# Reading a nanobody interface on phosphomevalonate dehydratase

The target is the small subunit of phosphomevalonate dehydratase from the archaeon Methanothermobacter thermautotrophicus. The site is a largely hydrophobic helical surface, bordered by a strand and loops that carry charged side chains.

Target sequence: MEVDCRVISRGKGRGPVLVSTEPLSFLGGVDPGTGRVIDQKHPLHGRSIRGKVLLIPGGKGSTVGSYVIFQMAKNETAPAAIICLNAEPIIATGAIMAGIPMVDRPSEDLLGLLEDSMEVEVDADEGKIRF

Starting nanobody: EVQLVESGGGLVQPGGSLRLSCAASGFTFSDAIMSWVRQAPGKGLEWIGRIAIEDFVVYNPSLKSLVTISRDNSKNTLYLQMNSLRAEDTATYYCARDEIVLDDDGVPYLDDRAYWGQGTTVTVSS

The predicted pose of the binder on its target:
């Protein structure tokens, strides 16, 4: 299936999807050395975002969160791609600076279509999500 | 006026190596986020990689072992080194300057009309 989206950060990424209906804070919510979600109140707590296609409604946090995303890319613990319902400036900035493929505003209800760990490709060069 | 001019393409035998160059002008090159992209005949665009702040390079995972992206800020030139070339690497290769644009809500994104060169063609064939 192919879904249209807006390109935030160019590139292509693929991997098992990791789905959350809650925003994720990279500063304090993710361990940049491992990619593990450490925010004990987040639904993904204990899960690793490394190499996943991360589907979240958006992010939260301070401008330092963009630097955390960049650190994850350098550590090879970053997600393979990020899908947001609506991108927020902090995550978008971080993805752009880190070269992580990122899209938002999917044309279909991905929360209804994607199940955890399904293989998903994000084509942020053409603005497509494939699964 | 932004100009990007790719060079270094041509005919190369399988297993060979080739270095492509992209001469840039009309902007502050050292601050720019730059990409290499290719298009094989009859295929869609394929992102190769991007060089970002602090010369941090991010590659398409399927190409990471075959290519190296670098730049020389003193010459305003971006490079793509390709090794162990195969017939499937036959394509037109483009350099691009990714432009960061803010939407009405202040959210940054890369403009899908970013500046691209005219491309240089690489043919891998005997």
């Amino acid at each position: 299936m192919e879904v249209d989206c807006r390109v935030i950060s160019r590139g292509k990424g693929r991997g098992p999807v990791l789905v959350s209906t809650e925003p994720l804070s990279f500063l304090g919510g993710v361990d940049p050395g491992t990619g593990r979600v450490i925010d004990q109140k987040h639904p993904l707590h204990g899960r690793s975002i490394r190499g996943k296609v991360l589907l979240i409604p958006g992010g939260k946090g301070s401008t330092v969160g963009s630097y955390v995303i960049f650190q994850m890319a350098k550590n090879e613990t970053a997600p393979a791609a990020i899908i947001c319902l609506n991108a927020e400036p902090i995550i978008a900035t971080g993805a752009i600076m880190a070269g992580i493929p990122m899209v938002d505003r999917p044309s279909e209800d991905l929360l209804g279509l994607l199940e955890d760990s399904m293989e998903v490709e994000v084509d942020a060069d053409e603005g497509k999500i494939r699964f | 006026e932004v100009q990007l001019v790719e060079s270094g393409g041509g005919l190369v035998q399988p297993g060979g190596s080739l270095r492509l160059s992209c001469a840039a002008s009309g902007f502050t090159f050292s601050d720019a986020i730059m990409s290499w992209v290719r298009q094989a005949p009859g295929k869609g665009l394929e992102w190769i990689g991007r060089i970002a702040i602090e010369d941090f390079v991010v590659y398409n995972p399927s190409l990471k072992s075959l290519v190296t992206i670098s730049r020389d800020n003193s010459k305003n030139t971006l490079y793509l080194q390709m090794n162990s070339l195969r017939a499937e690497d036959t394509a037109t290769y483009y350099c691009a300057r990714d432009e960061i644009v803010l939407d009405d809500d202040g959210v940054p994104y890369l403009d899908d009309r970013a500046y691209w060169g005219q491309g240089t063609t690489v043919t891998v064939s005997s």

Residues are numbered sequentially along each chain, without an antibody numbering scheme. Every structure and outcome here is a prediction, with no binding measurement behind it.

At the start, the nanobody's CDR2 loop lies against target residues F70, A73 and K74. Its CDR3 loop covers the target's helix from P89 to I96 and reaches the stretch from R6 to R10. Each round makes a change to the running best, which is initially this design.

## Where CDR3 and CDR2 meet the helices

Round 1 makes V107L in CDR3, where valine rests on the target's A87 and P89. The prediction comes out about level, and valine stays. Leucine keeps those neighbors and adds target E88, while binder D103 loses its salt bridge to target R6. The gain and loss may offset each other, or both may matter little.

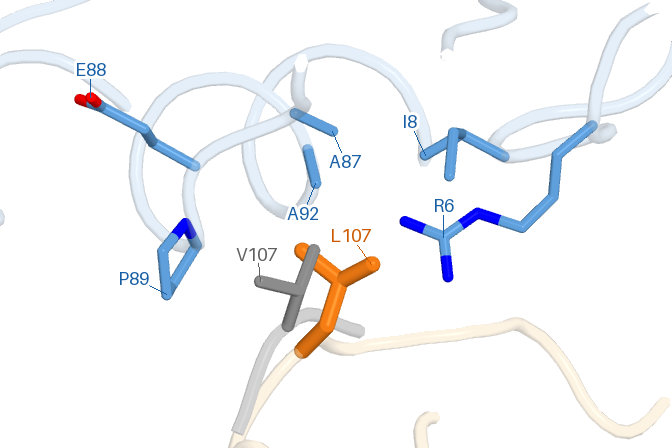
V107L, with the old side chain in gray, the new one in orange and target residues, including A87, E88 and P89, in blue. In every panel, a dashed line is a polar contact in that particular model; some don't hold up in repeat predictions, and the text doesn't count them.

Round 2 turns to CDR2 with I53F, replacing an isoleucine that lies against target F70 and M97. This variant probably comes out behind and is set aside. It has no reliable placement on the target, so its contacts cannot explain the result.

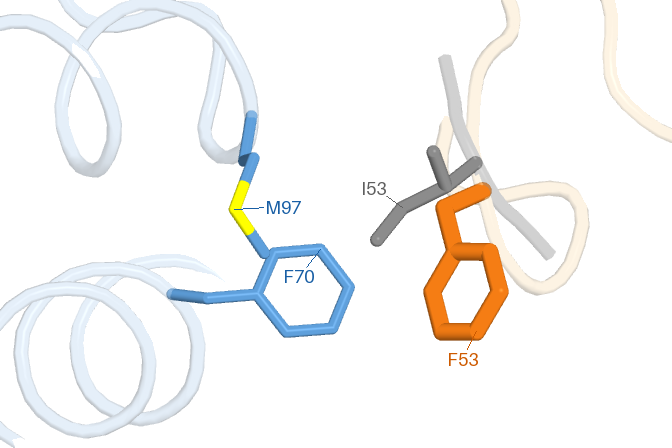
I53F beside target residues F70 and M97.

## CDR3 along the target's I8 and R10

In round 3 the change is D112E, at a CDR3 aspartate that only grazes target R10. The prediction puts it behind the running best, which keeps aspartate. Glutamate carries the same charge on a side chain one methylene longer, but without a dependable model of the complex, the cause of the setback is unclear.

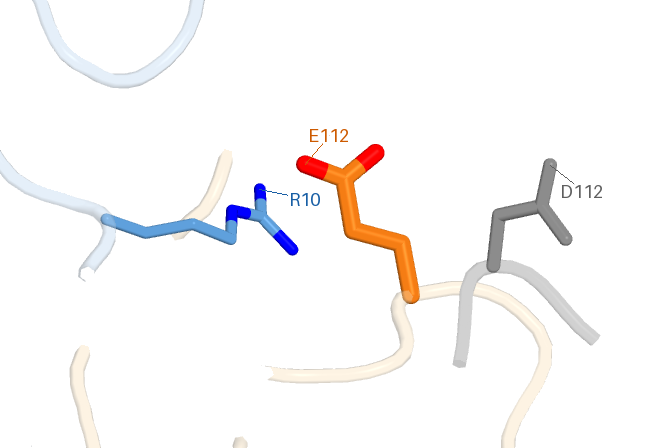
D112E near target R10, with the old binder laid onto the new pose.

Y109I, in round 4, replaces a CDR3 tyrosine that leans on target I8. The design comes out behind, and tyrosine remains. No trustworthy pose emerges. One possibility is that isoleucine, which branches right beside the backbone, cannot support the loop as a flat ring does.

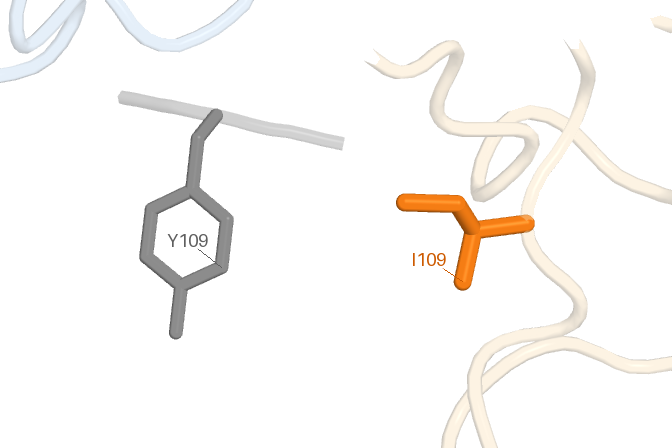
Y109I, with the old binder laid onto the new pose and no target residue close enough to draw.

Round 5 tries V107M on the valine that sits against target A87 and P89. This design comes out ahead in the prediction and becomes the running best. Methionine retains those contacts and also reaches target I8, although the salt bridge from binder D103 to target R6 disappears. Its flexible, unbranched chain plausibly settles onto this surface more easily than valine or leucine can.

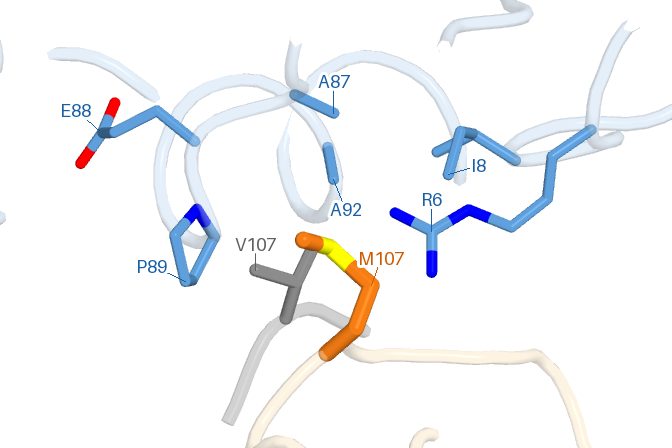
V107M among target residues I8, A87, E88 and P89.

## The F70 patch and the charge at R10

With M107 in place, round 6 repeats I53F, at an isoleucine that now touches target Y67 and F70. The variant falls slightly behind and is dropped. Phenylalanine meets the same residues, but the surroundings shift. Binder I33 and A52 gain contact with target M97, and binder V58 with target A98. Meanwhile binder E54 loses its salt bridge to target K74, and binder F56 and I100 leave target F70 and I96, respectively. Making room for the ring may cost a little more than it returns.

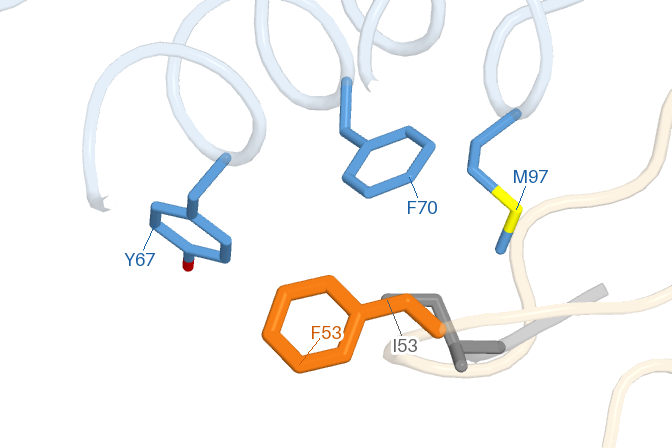
I53F with target residues Y67, F70 and M97.

Round 7 revisits D112E, where the aspartate now forms a salt bridge with target R10. Glutamate edges slightly ahead in the prediction, so the running best becomes V107M/D112E. The bridge persists, perhaps with more comfortable geometry from the longer side chain. The same change falls behind in round 3, which suggests that extra reach helps only when the rest of CDR3 positions it well.

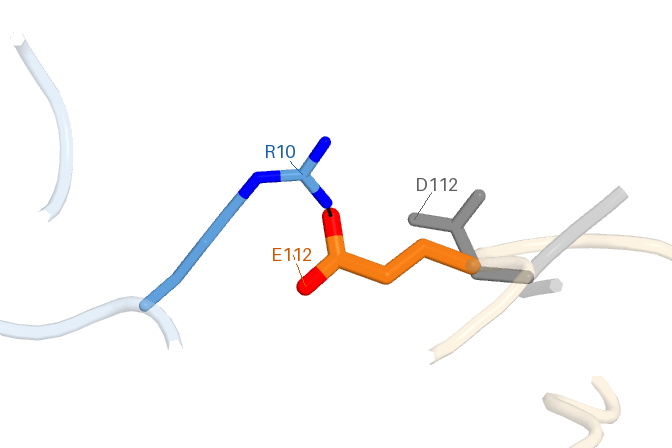
D112E next to target R10.

On this background, round 8 makes I53F, with the isoleucine contacting target F70 and M97. Neither design pulls ahead, and isoleucine is kept. The ring lies against target Y67 and F70, and binder E54 gains packing against target F70 and K74. In CDR3, however, M107 loses target A87 and L110 loses target I96. Across these backgrounds, the extra bulk seems to rearrange contacts without improving predicted binding.

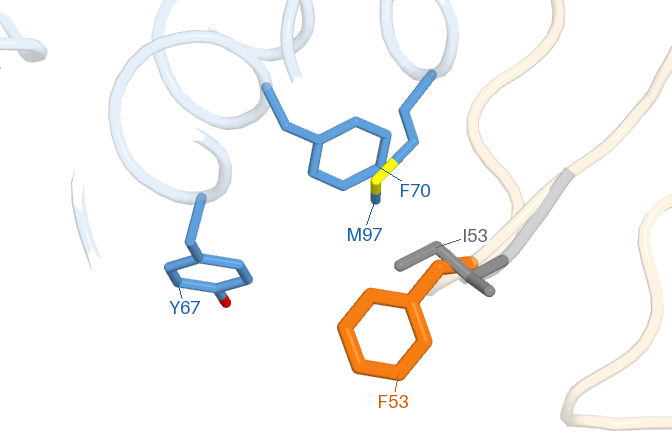
I53F shown against target Y67, F70 and M97.

## Loop positions beside the contact surface

Round 9 introduces L102I at a CDR3 leucine that has no lasting contact with the target. The prediction is essentially a tie, so leucine stays. Isoleucine likewise makes no stable contact. Binder I53 picks up target Y67, and binder E54 picks up target F70 and K74, but added contacts in a model need not bring an advantage.

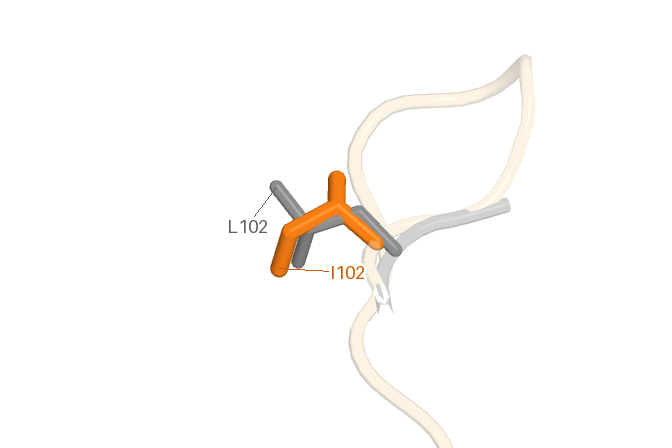
L102I, with no target residue near enough to be drawn.

A52G, in round 10, removes the methyl group from a CDR2 alanine that also lacks a regular partner on the target. It comes out ahead, making A52G/V107M/D112E the running best. Glycine gains no steady contact of its own, while nearby binder E54 settles against target F70. That contact also appears in rounds 8 and 9 without benefit, so it is an incomplete explanation. Glycine allows backbone angles that alanine disfavors, and it may let CDR2 fit with less strain.

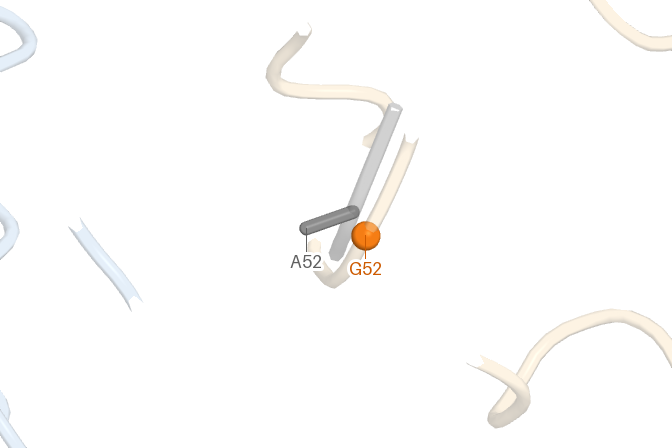
A52G, with no target residue within drawing distance.

## CDR3 over the helix from P89 to I96

Round 11 makes I100S, at a CDR3 isoleucine nestled against target I96. The variant lands far behind in the prediction and is discarded. Its position on the target is uncertain. Serine is small and polar, so a likely cause is the loss of hydrophobic packing between the isoleucines.

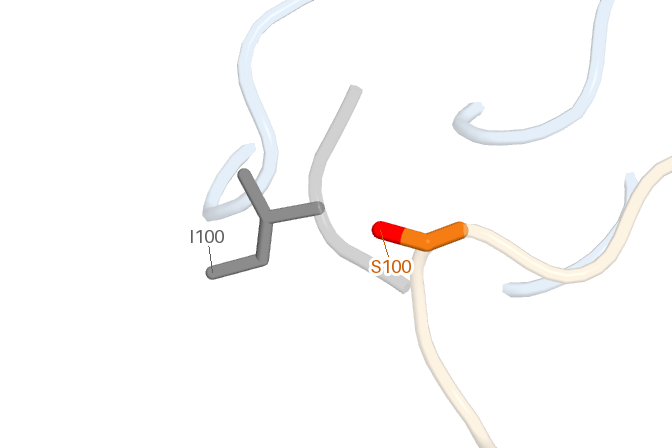
I100S, with the old binder laid onto the new pose and no target residue close enough to show.

In round 12, M107I replaces the methionine, which at this stage lies along target A87, E88 and P89. Isoleucine comes out behind, and methionine is retained. The new side chain touches the same residues, and binder D103 and D105 gain salt bridges to target R6 and R105, respectively. However, binder P108 loses target I96. Branching near the backbone may shift that neighboring proline, at a cost that the salt bridges do not repay.

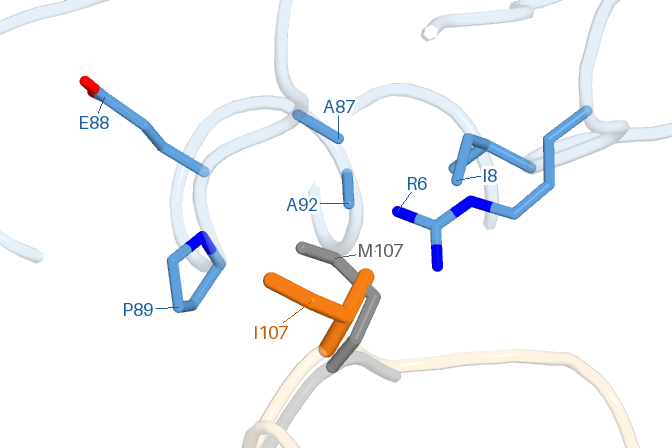
M107I with target residues including R6, A87, E88 and P89.

Round 13 tests Y109L, at a tyrosine that now just brushes target I96. The prediction places it far behind, leaving the running best unchanged. The complex cannot be modelled with confidence. So light a contact hardly accounts for so large a loss, which hints that the tyrosine helps shape CDR3 itself.

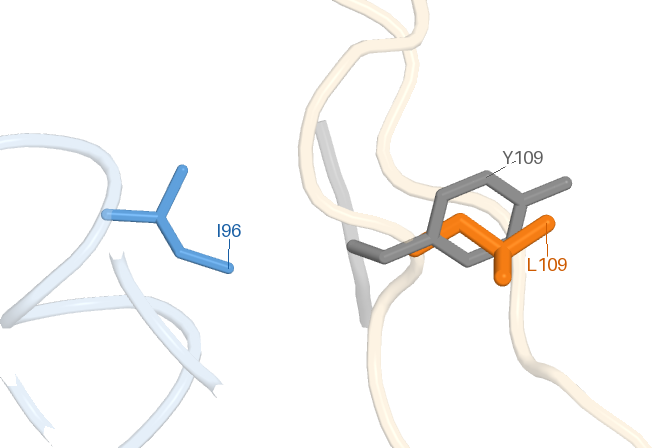
Y109L near target I96.

Round 14 makes Y109F at the same tyrosine, still in glancing contact with target I96. The designs come out roughly even, and tyrosine stays. Phenylalanine touches that residue just as lightly, while binder I53 gains target M97 and binder E54 loses target F70. Set beside the isoleucine and leucine variants, this suggests that the aromatic ring matters and its hydroxyl is dispensable.

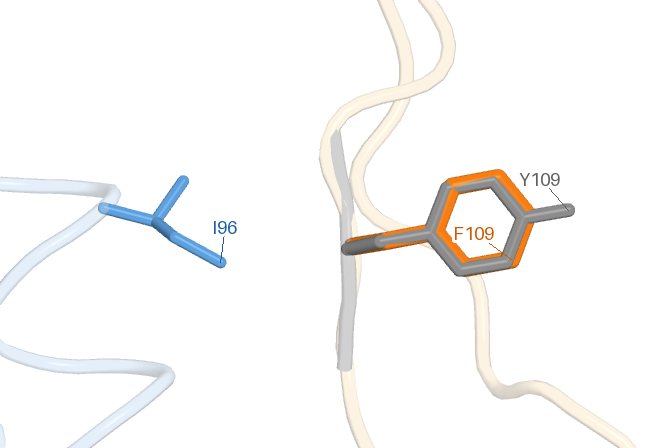
Y109F near target I96.

I100M, in round 15, changes the isoleucine that presses against target I96. Methionine comes out far behind in the prediction and is not kept. There is no reliable pose to inspect. Since both serine and methionine fare badly, the position probably needs isoleucine's compact, branched shape as well as its hydrophobicity.

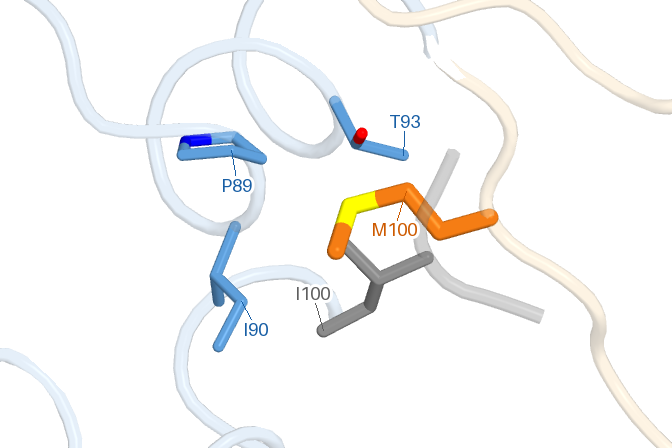
I100M with target P89, I90 and T93, the old binder laid onto the new pose.

## The whole interface

The best design overall is A52G/V107M/D112E. It comes out far ahead of the starting nanobody in the prediction, and its interface is modelled with moderate confidence.

Final nanobody: EVQLVESGGGLVQPGGSLRLSCAASGFTFSDAIMSWVRQAPGKGLEWIGRIGIEDFVVYNPSLKSLVTISRDNSKNTLYLQMNSLRAEDTATYYCARDEIVLDDDGMPYLDERAYWGQGTTVTVSS

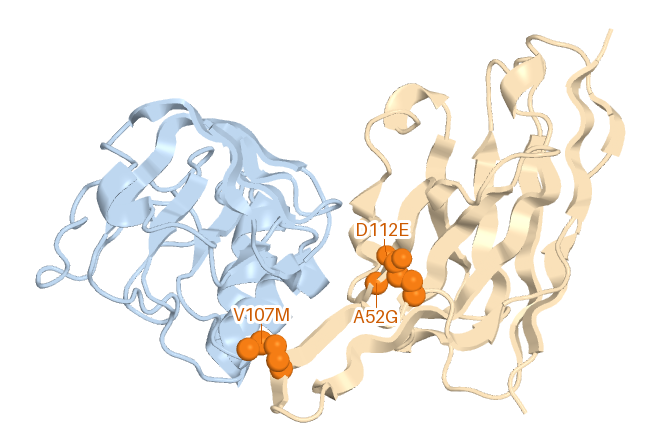
The final complex, with the target in pale blue, the binder in pale orange and side chains that differ from the start as orange spheres.

Against this target, the predictions favor a closely fitted hydrophobic CDR3. Binder I100, P108 and L110 gather around target I96, and P108 also covers target P89, A92 and T93. Among the side chains tried, binder position 100 does best with isoleucine and position 107 with flexible methionine. Position 109 appears to need an aromatic ring, and glutamate at 112, paired with target R10, helps slightly once M107 is present.

In CDR2, the favored design has glycine at 52 and isoleucine at 53, the latter against target F70. Binder E54 forms a hydrogen bond to target Y67 and a salt bridge to target K74, binder F56 covers the helical surface beside it, and binder R50 forms a hydrogen bond to the backbone of target I96. These last roles, like those of P108 and L110, rest on the modelled structure alone, since no round changes those residues.

The predictions argue against serine or methionine at binder position 100, isoleucine in place of M107, and leucine or isoleucine at 109, and they show no gain from phenylalanine at 53. They favor choosing each hydrophobic side chain for its shape and judging it together with the rest of its loop.